Minibinder variants against thioredoxin domain-containing protein 17

A methionine on a target helix sits at the centre of this site, flanked by leucines and ringed by acidic and polar side chains. The target is thioredoxin domain-containing protein 17 from Oppiidae, and the binder is a 64-residue minibinder. All structures and effects on binding here are computed predictions, not laboratory measurements.

Target sequence: MKEIIVNNDFQTLLQTIEDISKDKSKSILVLLTGSKDPNGQSWCPDCVRAEPVIHDVLSDKSDDTVLVTTYIDRDPWKKADNSFRTHSQLRAKCVPTLINWQTSNRLEEGQLLDKQLLEMLLEE

Starting binder: QKRIPSEKTKETIFVIFANKAKSKRSFKRFYDRFSHYFDEEFVAEVWEKIMKLLDDPEYLKKLQ

A model of the two together, with the target as the first chain:
């Protein structure tokens, strides 16, 4: 699996998804997750717990599977008009959220600790 | 033993199964692969509800 990291940048996220979408052989997963400080500490405990489970399930996927990991900063996220929350395809309600971009199916929070649900999400 | 999902997670699972329900054949293939992960009574309910949708002319119009 190939991972691309976007750091709290809504417009860059959309451009990244658009660019990958030009290659129809790619499967796109979007992870919305709490950002880390310079010491590597995340403000989002649920995100920390989900990260190793998500990467373990994706570890055996080919580079045709692209994970776009979007770090989200805590203070802008508190605002109801935050673009990650209001965008019609993202519609983020919480972090962590993992979206299968082709199917629009998603898993949220504690659902991301469940490898079986992750496998179902990934099935094309 | 197979787990019983929370109500929120039951809804999520149903939506994932329903997304695969473009035809009875596509739904059955997905159901056969993944239903074994969950409580039998729950997945039997998912089967019943989605098979009813796939017999509903109004639902079938929306798939086109």
């Amino acid at each position: 699996m190939k991972e691309i990291i976007v750091n709290n940048d809504f417009q860059t996220l959309l451009q990244t998804i658009e660019d990958i979408s030009k290659d129809k052989s790619k499967s796109i997963l979007v992870l919305l997750t709490g950002s880390k400080d310079p010491n590597g500490q995340s403000w989002c405990p649920d995100c920390v717990r989900a990260e190793p489970v998500i990467h373990d399930v994706l570890s055996d996927k080919s580079d045709d599977t692209v994970l776009v990991t979007t770090y989200i900063d805590r203070d802008p996220w508190k605002k109801a008009d935050n673009s990650f929350r209001t965008h019609s395809q993202l519609r983020a309600k919480c972090v962590p959220t993992l979206i299968n971009w082709q199917t629009s199916n998603r898993l949220e929070e504690g659902q991301l600790l469940d490898k079986q649900l992750l496998e179902m999400l990934l099935e094309e | 033993q197979k787990r019983i999902p929370s109500e929120k997670t039951k809804e999520t699972i149903f939506v994932i199964f329903a997304n695969k329900a473009k035809s009875k054949r596509s739904f059955k293939r997905f159901y056969d692969r993944f239903s074994h992960y969950f409580d039998e009574e729950f997945v039997a309910e998912v089967w019943e509800k989605i098979m009813k949708l796939l017999d509903d002319p109004e639902y079938l119009k929306k798939l086109q």

In the starting model, binder I16 and F17 (helix 1), F30, F34 and Y37 (helix 2) and F38 (the following loop) surround that methionine, target M120. Edits are always to the binder. Each variant is built on and compared with the incumbent, the best design so far.

1. The edits are R to H at position 3, K to N at 20 and F to M at 34. Binder R3, in the opening loop, forms a salt bridge with target D114 and a hydrogen bond with Q116. Binder K20 bonds to the backbone of target E123 and E124, and F34 rests against target E119, M120 and E123. For this variant, predicted affinity declines sharply. No reliable bound arrangement emerges, so the contacts cannot show which edit is responsible.

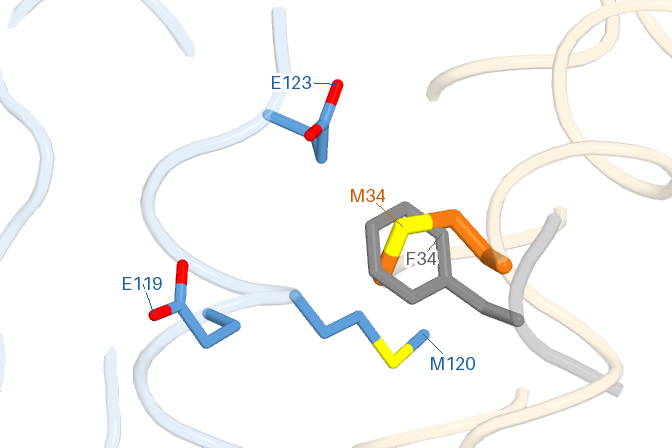
F to M at position 34 beside target E119, M120 and E123, with the old side chain gray, the new one orange and target residues blue. The close-ups each come from a single predicted structure, whose polar contacts are dashed; the discussion ignores those that don't recur across predictions.

2. The edits are K to E at position 8, R to W at 33 and F to V at 34. Binder K8 pairs with target E108 and E109, R33 pairs with target E123, and F34 covers target M120. With these edits, modelled binding weakens greatly. E8 only grazes target Q111, V34 hardly reaches M120, and W33 lies across target Q116, E119 and M120. Lost salt bridges and thinner cover over the methionine probably outweigh the tryptophan's packing.

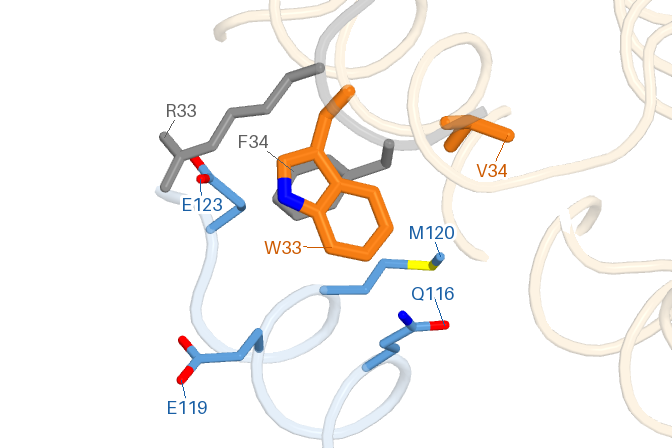
R to W at position 33 and F to V at 34, with target Q116, E119, M120 and E123.

3. This variant has F to L at position 17, R to H at 33 and Y to I at 37. Binder F17 touches target M120, R33 pairs with E123, and Y37 contacts target Q116 and M120 while hydrogen bonding to E119. The computed result for binding is a large loss relative to the incumbent. L17 still meets M120, but H33 has no lasting contact and I37 just brushes Q116. This suggests a cost to loosening helix 2 from the acidic rim.

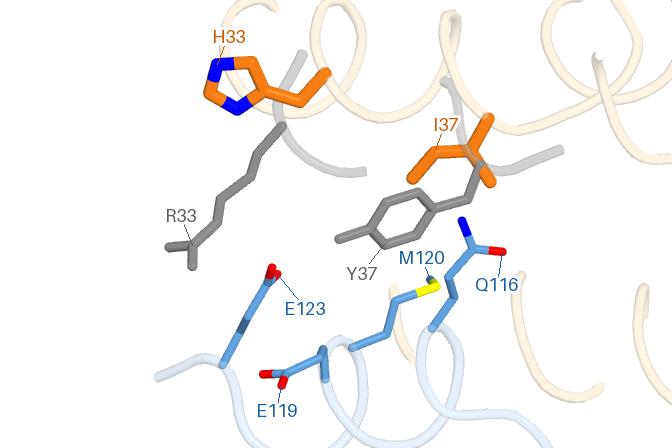
Y to I at position 37 and R to H at 33, with target Q116, E119, M120 and E123.

4. The edits are R to F at position 3, T to L at 9 and R to K at 33. The old residues make polar contacts with target D114, Q111 and E123, respectively. If these edits are introduced, the predicted verdict for binding is impairment. K33 keeps its salt bridge, F3 scarcely meets D114, and L9 trades a hydrogen bond for packing against target Q111 and L117. Binder K8 also loses target E109, so the new nonpolar contact seems not to repay the polar losses.

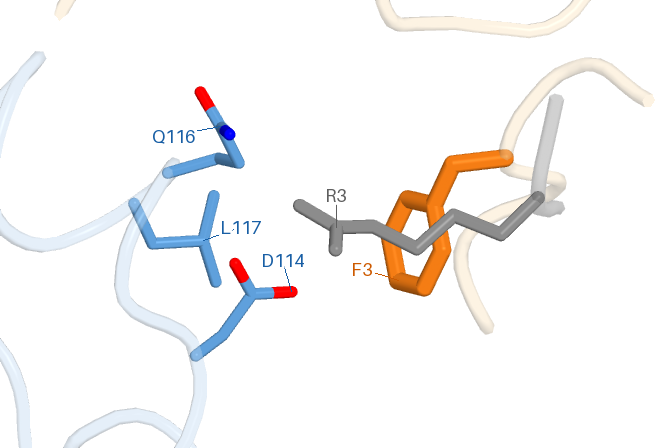
R to F at position 3, with target D114, Q116 and L117.

5. The edits are I to L at position 16, R to E at 33 and F to A at 34. Binder I16 sits against target N105 and M120, while R33 and F34 both engage target E123. When these edits are applied, the model expects contact with the target to weaken greatly. The binder has no dependable placement. Plausibly, glutamate repels E123 and alanine leaves M120 uncovered.

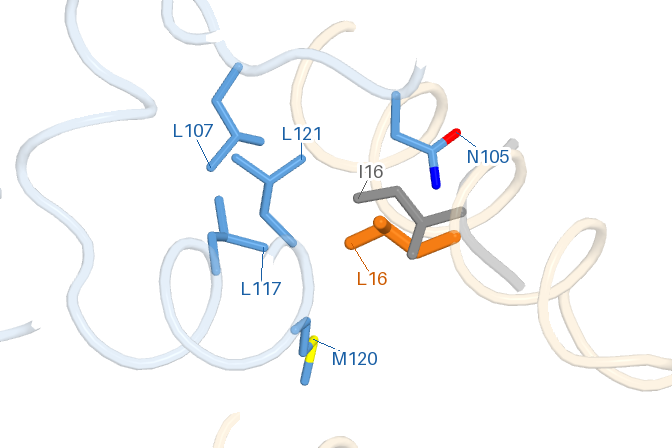
I to L at position 16, with target N105, L107, L117, M120 and L121.

6. This variant combines I to L at position 16 with F to N at 38. Binder I16 touches target N105 and M120, and F38 leans on target L117 and M120. Set against the incumbent, the variant is predicted to bind far more weakly. Its position on the target is uncertain. A polar amide may be a poor partner for the nonpolar patch that F38 covers.

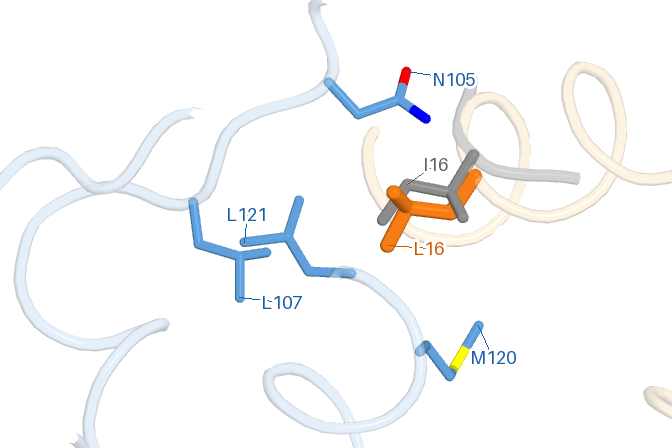
I to L at position 16, with target N105, L107, M120 and L121.

7. The edits are T to V at position 12 and I to V at 16. Binder T12 hydrogen bonds to target Q111, and I16 spans target N105 and M120. For this variant, computed affinity falls steeply, and no trustworthy complex forms. Valine lacks the hydroxyl at 12 and shortens the side chain at 16; either could matter.

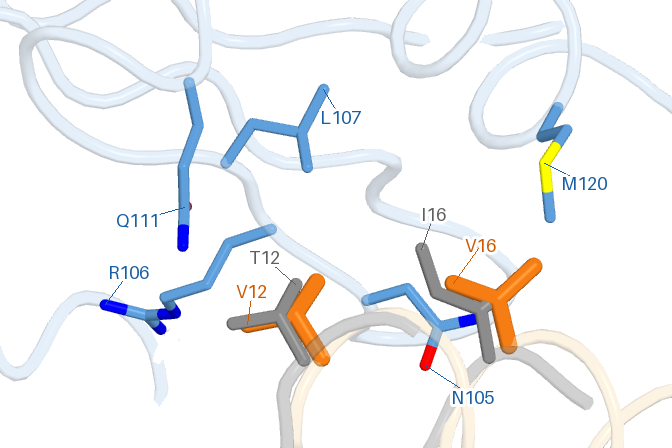
I to V at position 16 and T to V at 12, with target N105, R106, L107, Q111 and M120.

8. The edits are R to N at position 3 and R to K at 29. Binder R3 engages target D114 and Q116, whereas R29 has no stable partner. With these edits, predicted binding holds about steady, and the starting design remains the incumbent. Neither new residue keeps a target contact, and binder Y37 slips off M120. The salt bridge from position 3 appears dispensable here.

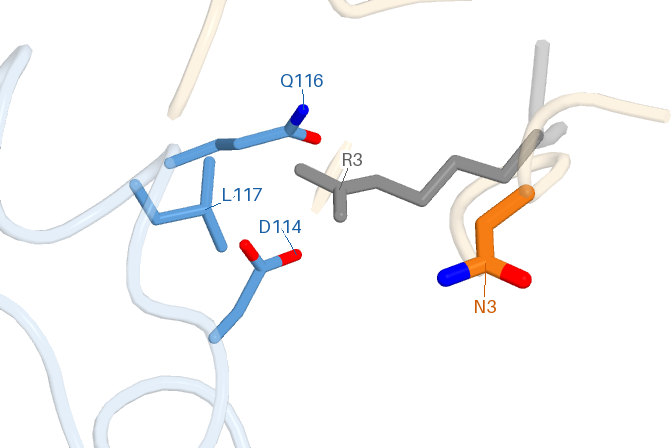
R to N at position 3, with target D114, Q116 and L117.

9. This variant combines I to L at position 16 with F to I at 38. Binder I16 touches target N105 and M120, and F38 touches target L117 and M120. The modelled result for binding is a gain, and the variant becomes the incumbent. L16 keeps the old contacts and adds target L121, while I38 stays on M120. Leucine may fit this hydrophobic surface better, though neither edit is tested alone. Variant 6 differs only at 38, so the predictions clearly prefer isoleucine to asparagine there.

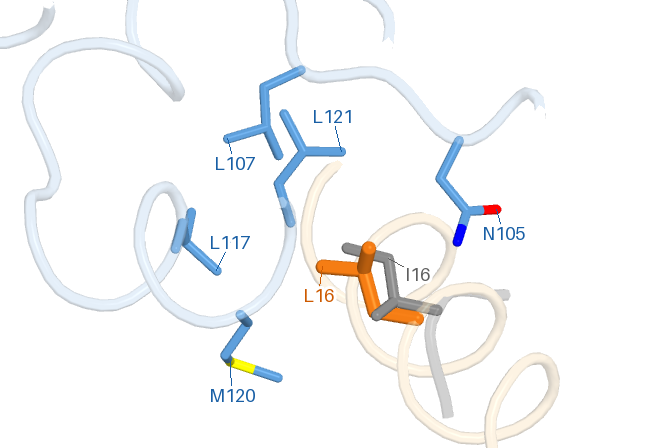
I to L at position 16, with target N105, L107, L117, M120 and L121.

10. The edits are K to L at position 8 and F to W at 30. Binder K8 bridges target E108 and E109, and F30 lies against target M120 and E123. If both are introduced, the expected verdict for binding is severe impairment. The model cannot place the binder with confidence. Leucine gives up the charge pairing and tryptophan may crowd the site, but the effects cannot be separated.

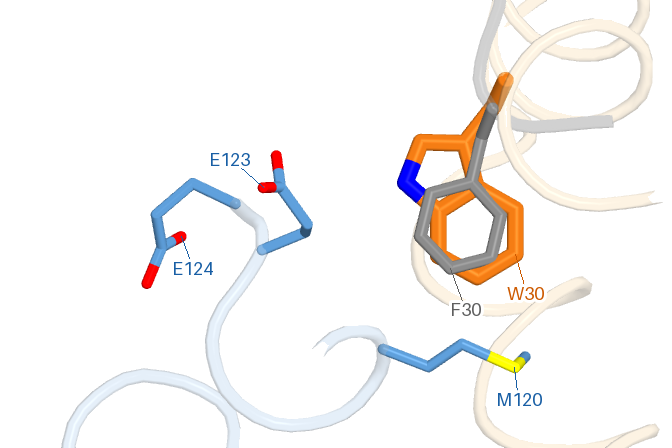
F to W at position 30, with target M120, E123 and E124.

11. The edits are K to E at position 8, L to F at 16 and F to H at 34. Binder K8 pairs with target E108 and E109, while L16 and F34 flank target M120. When these edits are applied, modelled contact with the target weakens. F16 extends to target R106 and L107, and H34 touches M120 and hydrogen bonds to E123. However, E8 sits close to target E108, and that repulsion is a likely contributor.

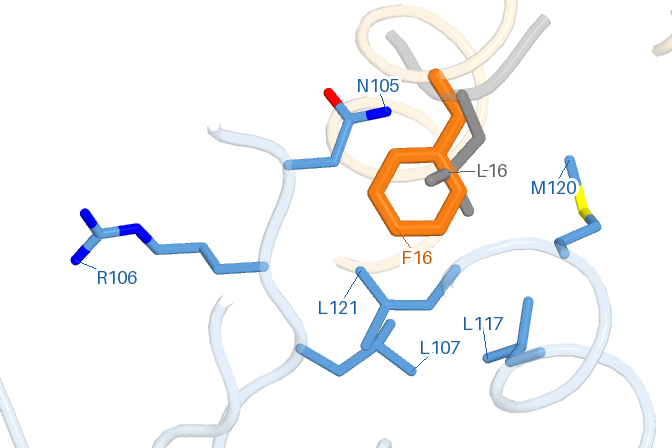
L to F at position 16, with target N105, R106, L107, L117, M120 and L121.

12. This variant has F to Y at position 34 and Y to L at 37. Binder F34 contacts target E119, M120 and E123, and Y37 now rests only on target Q116. Compared with the incumbent, the variant is predicted to bind more weakly. Both new residues keep those partners, and Y34 adds a hydrogen bond to E123. The contacts do not explain the loss.

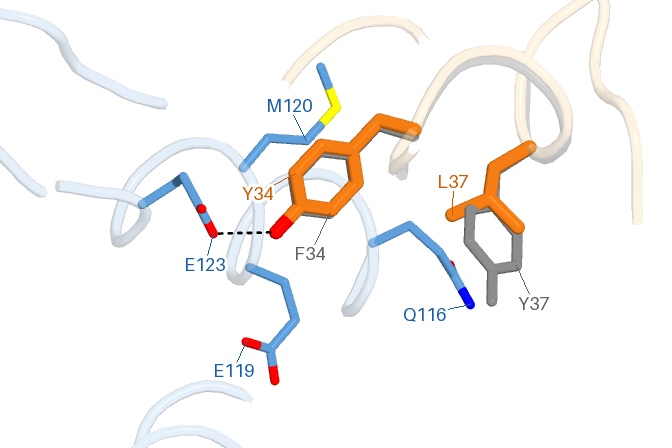
F to Y at position 34 and Y to L at 37, with target Q116, E119, M120 and E123.

13. The edits, all in helix 1, are T to D at position 9, F to Y at 14 and V to N at 15. Binder T9 hydrogen bonds to target Q111, F14 has no persistent contact, and V15 skims target N105. For this variant, predicted affinity improves, making it the incumbent. The new residues repeat the old contact pattern, and binder R3 gains packing against target L117. So small a change leaves the reason for the gain unclear.

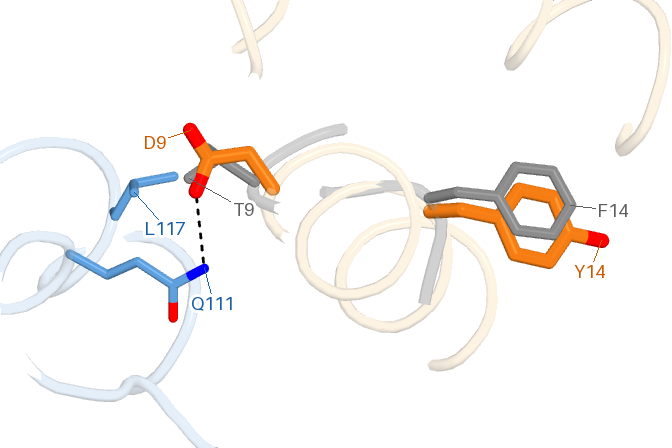
T to D at position 9 and F to Y at 14, with target Q111 and L117.

14. The edits are R to I at position 3 and K to E at 20. Binder R3 engages target D114 and L117, and K20 bonds to the backbone of target E123 and E124. With these edits, computed binding weakens. I3 still lies against D114 and L117, but E20 loses the backbone bonds. Since variant 8 tolerates losing R3, a negative charge beside the target's acidic end is the likelier cause.

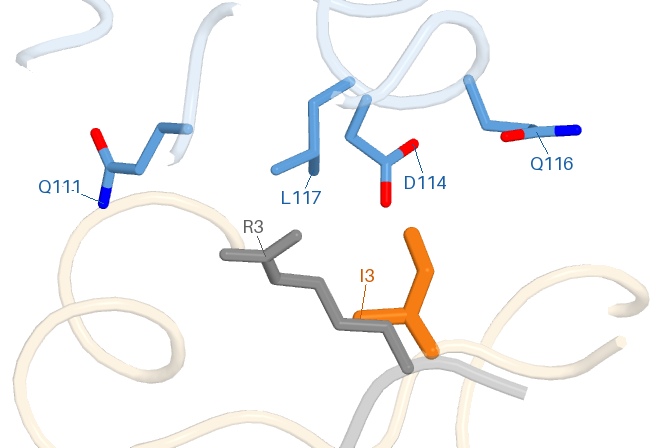
R to I at position 3, with target Q111, D114, Q116 and L117.

15. This variant has F to V at position 34 and Y to W at 37. Binder F34 covers target E119, M120 and E123, and Y37 meets target Q116. The predicted result for binding is a large loss relative to the incumbent. W37 spreads over target Q116, L117 and M120, but V34 makes only glancing contact and binder I38 leaves M120. Extra bulk at 37 apparently cannot replace the ring at 34.

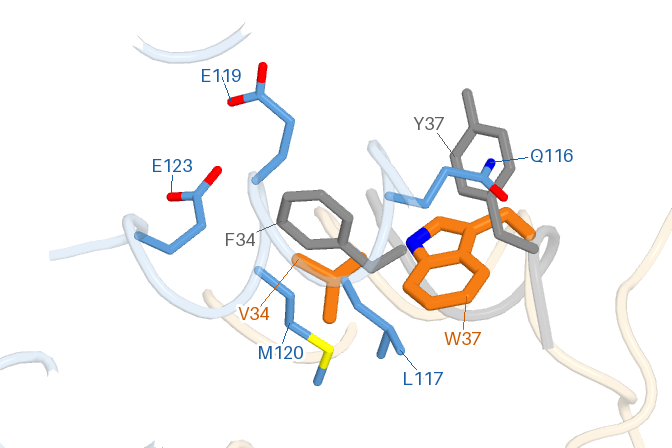
F to V at position 34 and Y to W at 37, with target Q116, L117, E119, M120 and E123.

16. The edits are F to M at position 17, F to H at 30 and F to R at 34. Each of these phenylalanines touches target M120. If the edits are introduced, the computed verdict for binding is heavy impairment. R34 contacts M120 and forms a salt bridge with target E123, but binder M17, H30 and I38 all draw back from the methionine. An added charge pair seems a poor substitute for hydrophobic enclosure.

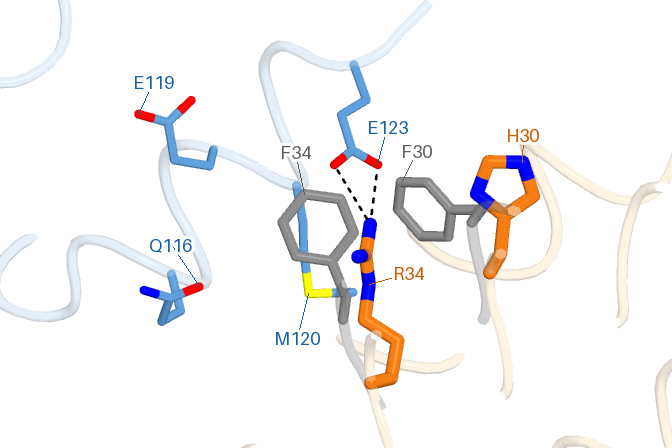
F to R at position 34 and F to H at 30, with target Q116, E119, M120 and E123.

17. The edits are N to Q at position 19 and F to W at 34. Binder N19 rests on target T103, and F34 on target E119, M120 and E123. When both are applied, predicted binding persists about unchanged, so the incumbent stays. Q19 keeps T103, while W34 covers target Q116, E119 and M120 and hydrogen bonds to E123. A large aromatic face probably does the same job as phenylalanine.

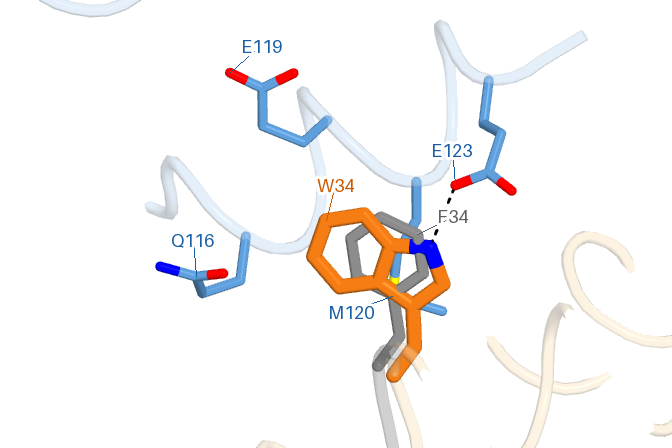
F to W at position 34, with target Q116, E119, M120 and E123.

18. This variant has L to W at position 16 and Y to N at 37. Binder L16 nestles against target N105, M120 and L121, and Y37 against target Q116. Beside the incumbent, the variant is expected to bind much more weakly. No convincing bound structure appears. Tryptophan may be too large at 16, though the lost ring at 37 could also contribute.

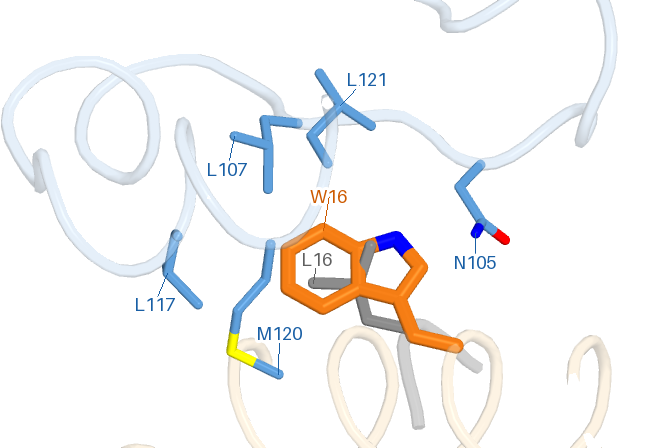
L to W at position 16, with target N105, L107, L117, M120 and L121.

19. The edits are I to L at position 13, L to E at 16 and F to M at 30. Binder I13 touches target L117, L16 touches target N105, M120 and L121, and F30 touches target M120 and E123. For this variant, modelled affinity declines sharply. The new residues keep all those partners, and L13 adds M120. The likely cost is burying the charge of E16 against nonpolar side chains, although binder K20 also loses its bond to target E124.

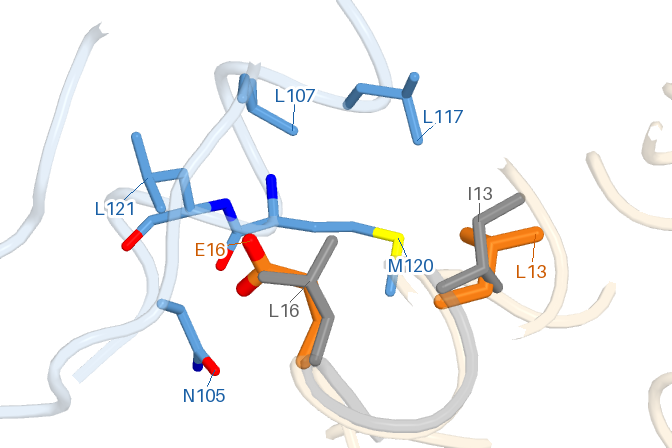
L to E at position 16 and I to L at 13, with target N105, L107, L117, M120 and L121.

The best design overall is variant 13. It carries I to L at position 16 and F to I at 38 from variant 9, plus T to D at 9, F to Y at 14 and V to N at 15. It is predicted to bind far better than the start, with a confidently modelled interface.

Final binder: QKRIPSEKDKETIYNLFANKAKSKRSFKRFYDRFSHYIDEEFVAEVWEKIMKLLDDPEYLKKLQ

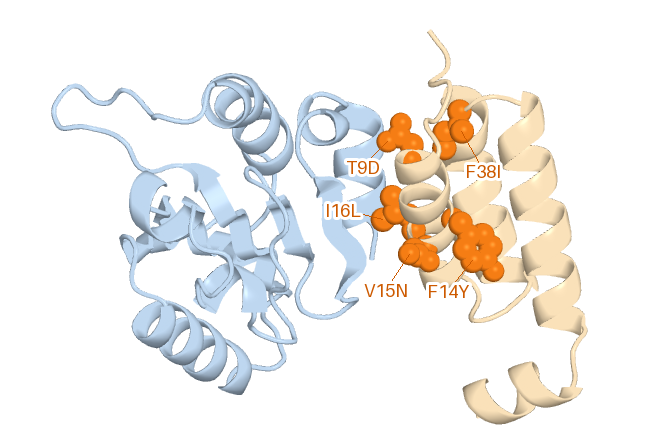
The whole final complex, with the target pale blue, the binder pale orange and side chains that differ from the start as orange spheres.

The predictions favor a hydrophobic enclosure around target M120 and its neighbours L117 and L121. The binder supplies it with isoleucine at 13 and 38, leucine at 16 and phenylalanine at 17, 30 and 34, with tryptophan also tolerated at 34. Tyrosine at 37 borders the patch at target Q116, and every variant replacing it fares worse, always alongside other edits.

Around that core, the predictions favor positive charges facing the acidic rim: binder K8 toward target E108 and E109, binder K20 toward the backbone of target E123 and E124, and binder R29 and R33 toward target E123. Small hydrogen-bonding side chains at binder positions 9 and 12 suit target Q111, while binder R3 appears less important. The patterns to avoid, inferred mostly from combined edits, are acidic residues at 8, 20 or 33, charge or great bulk at 16, a small side chain at 34 and asparagine at 38. Added contacts seem to count for little if they uncover the methionine or bring like charges together.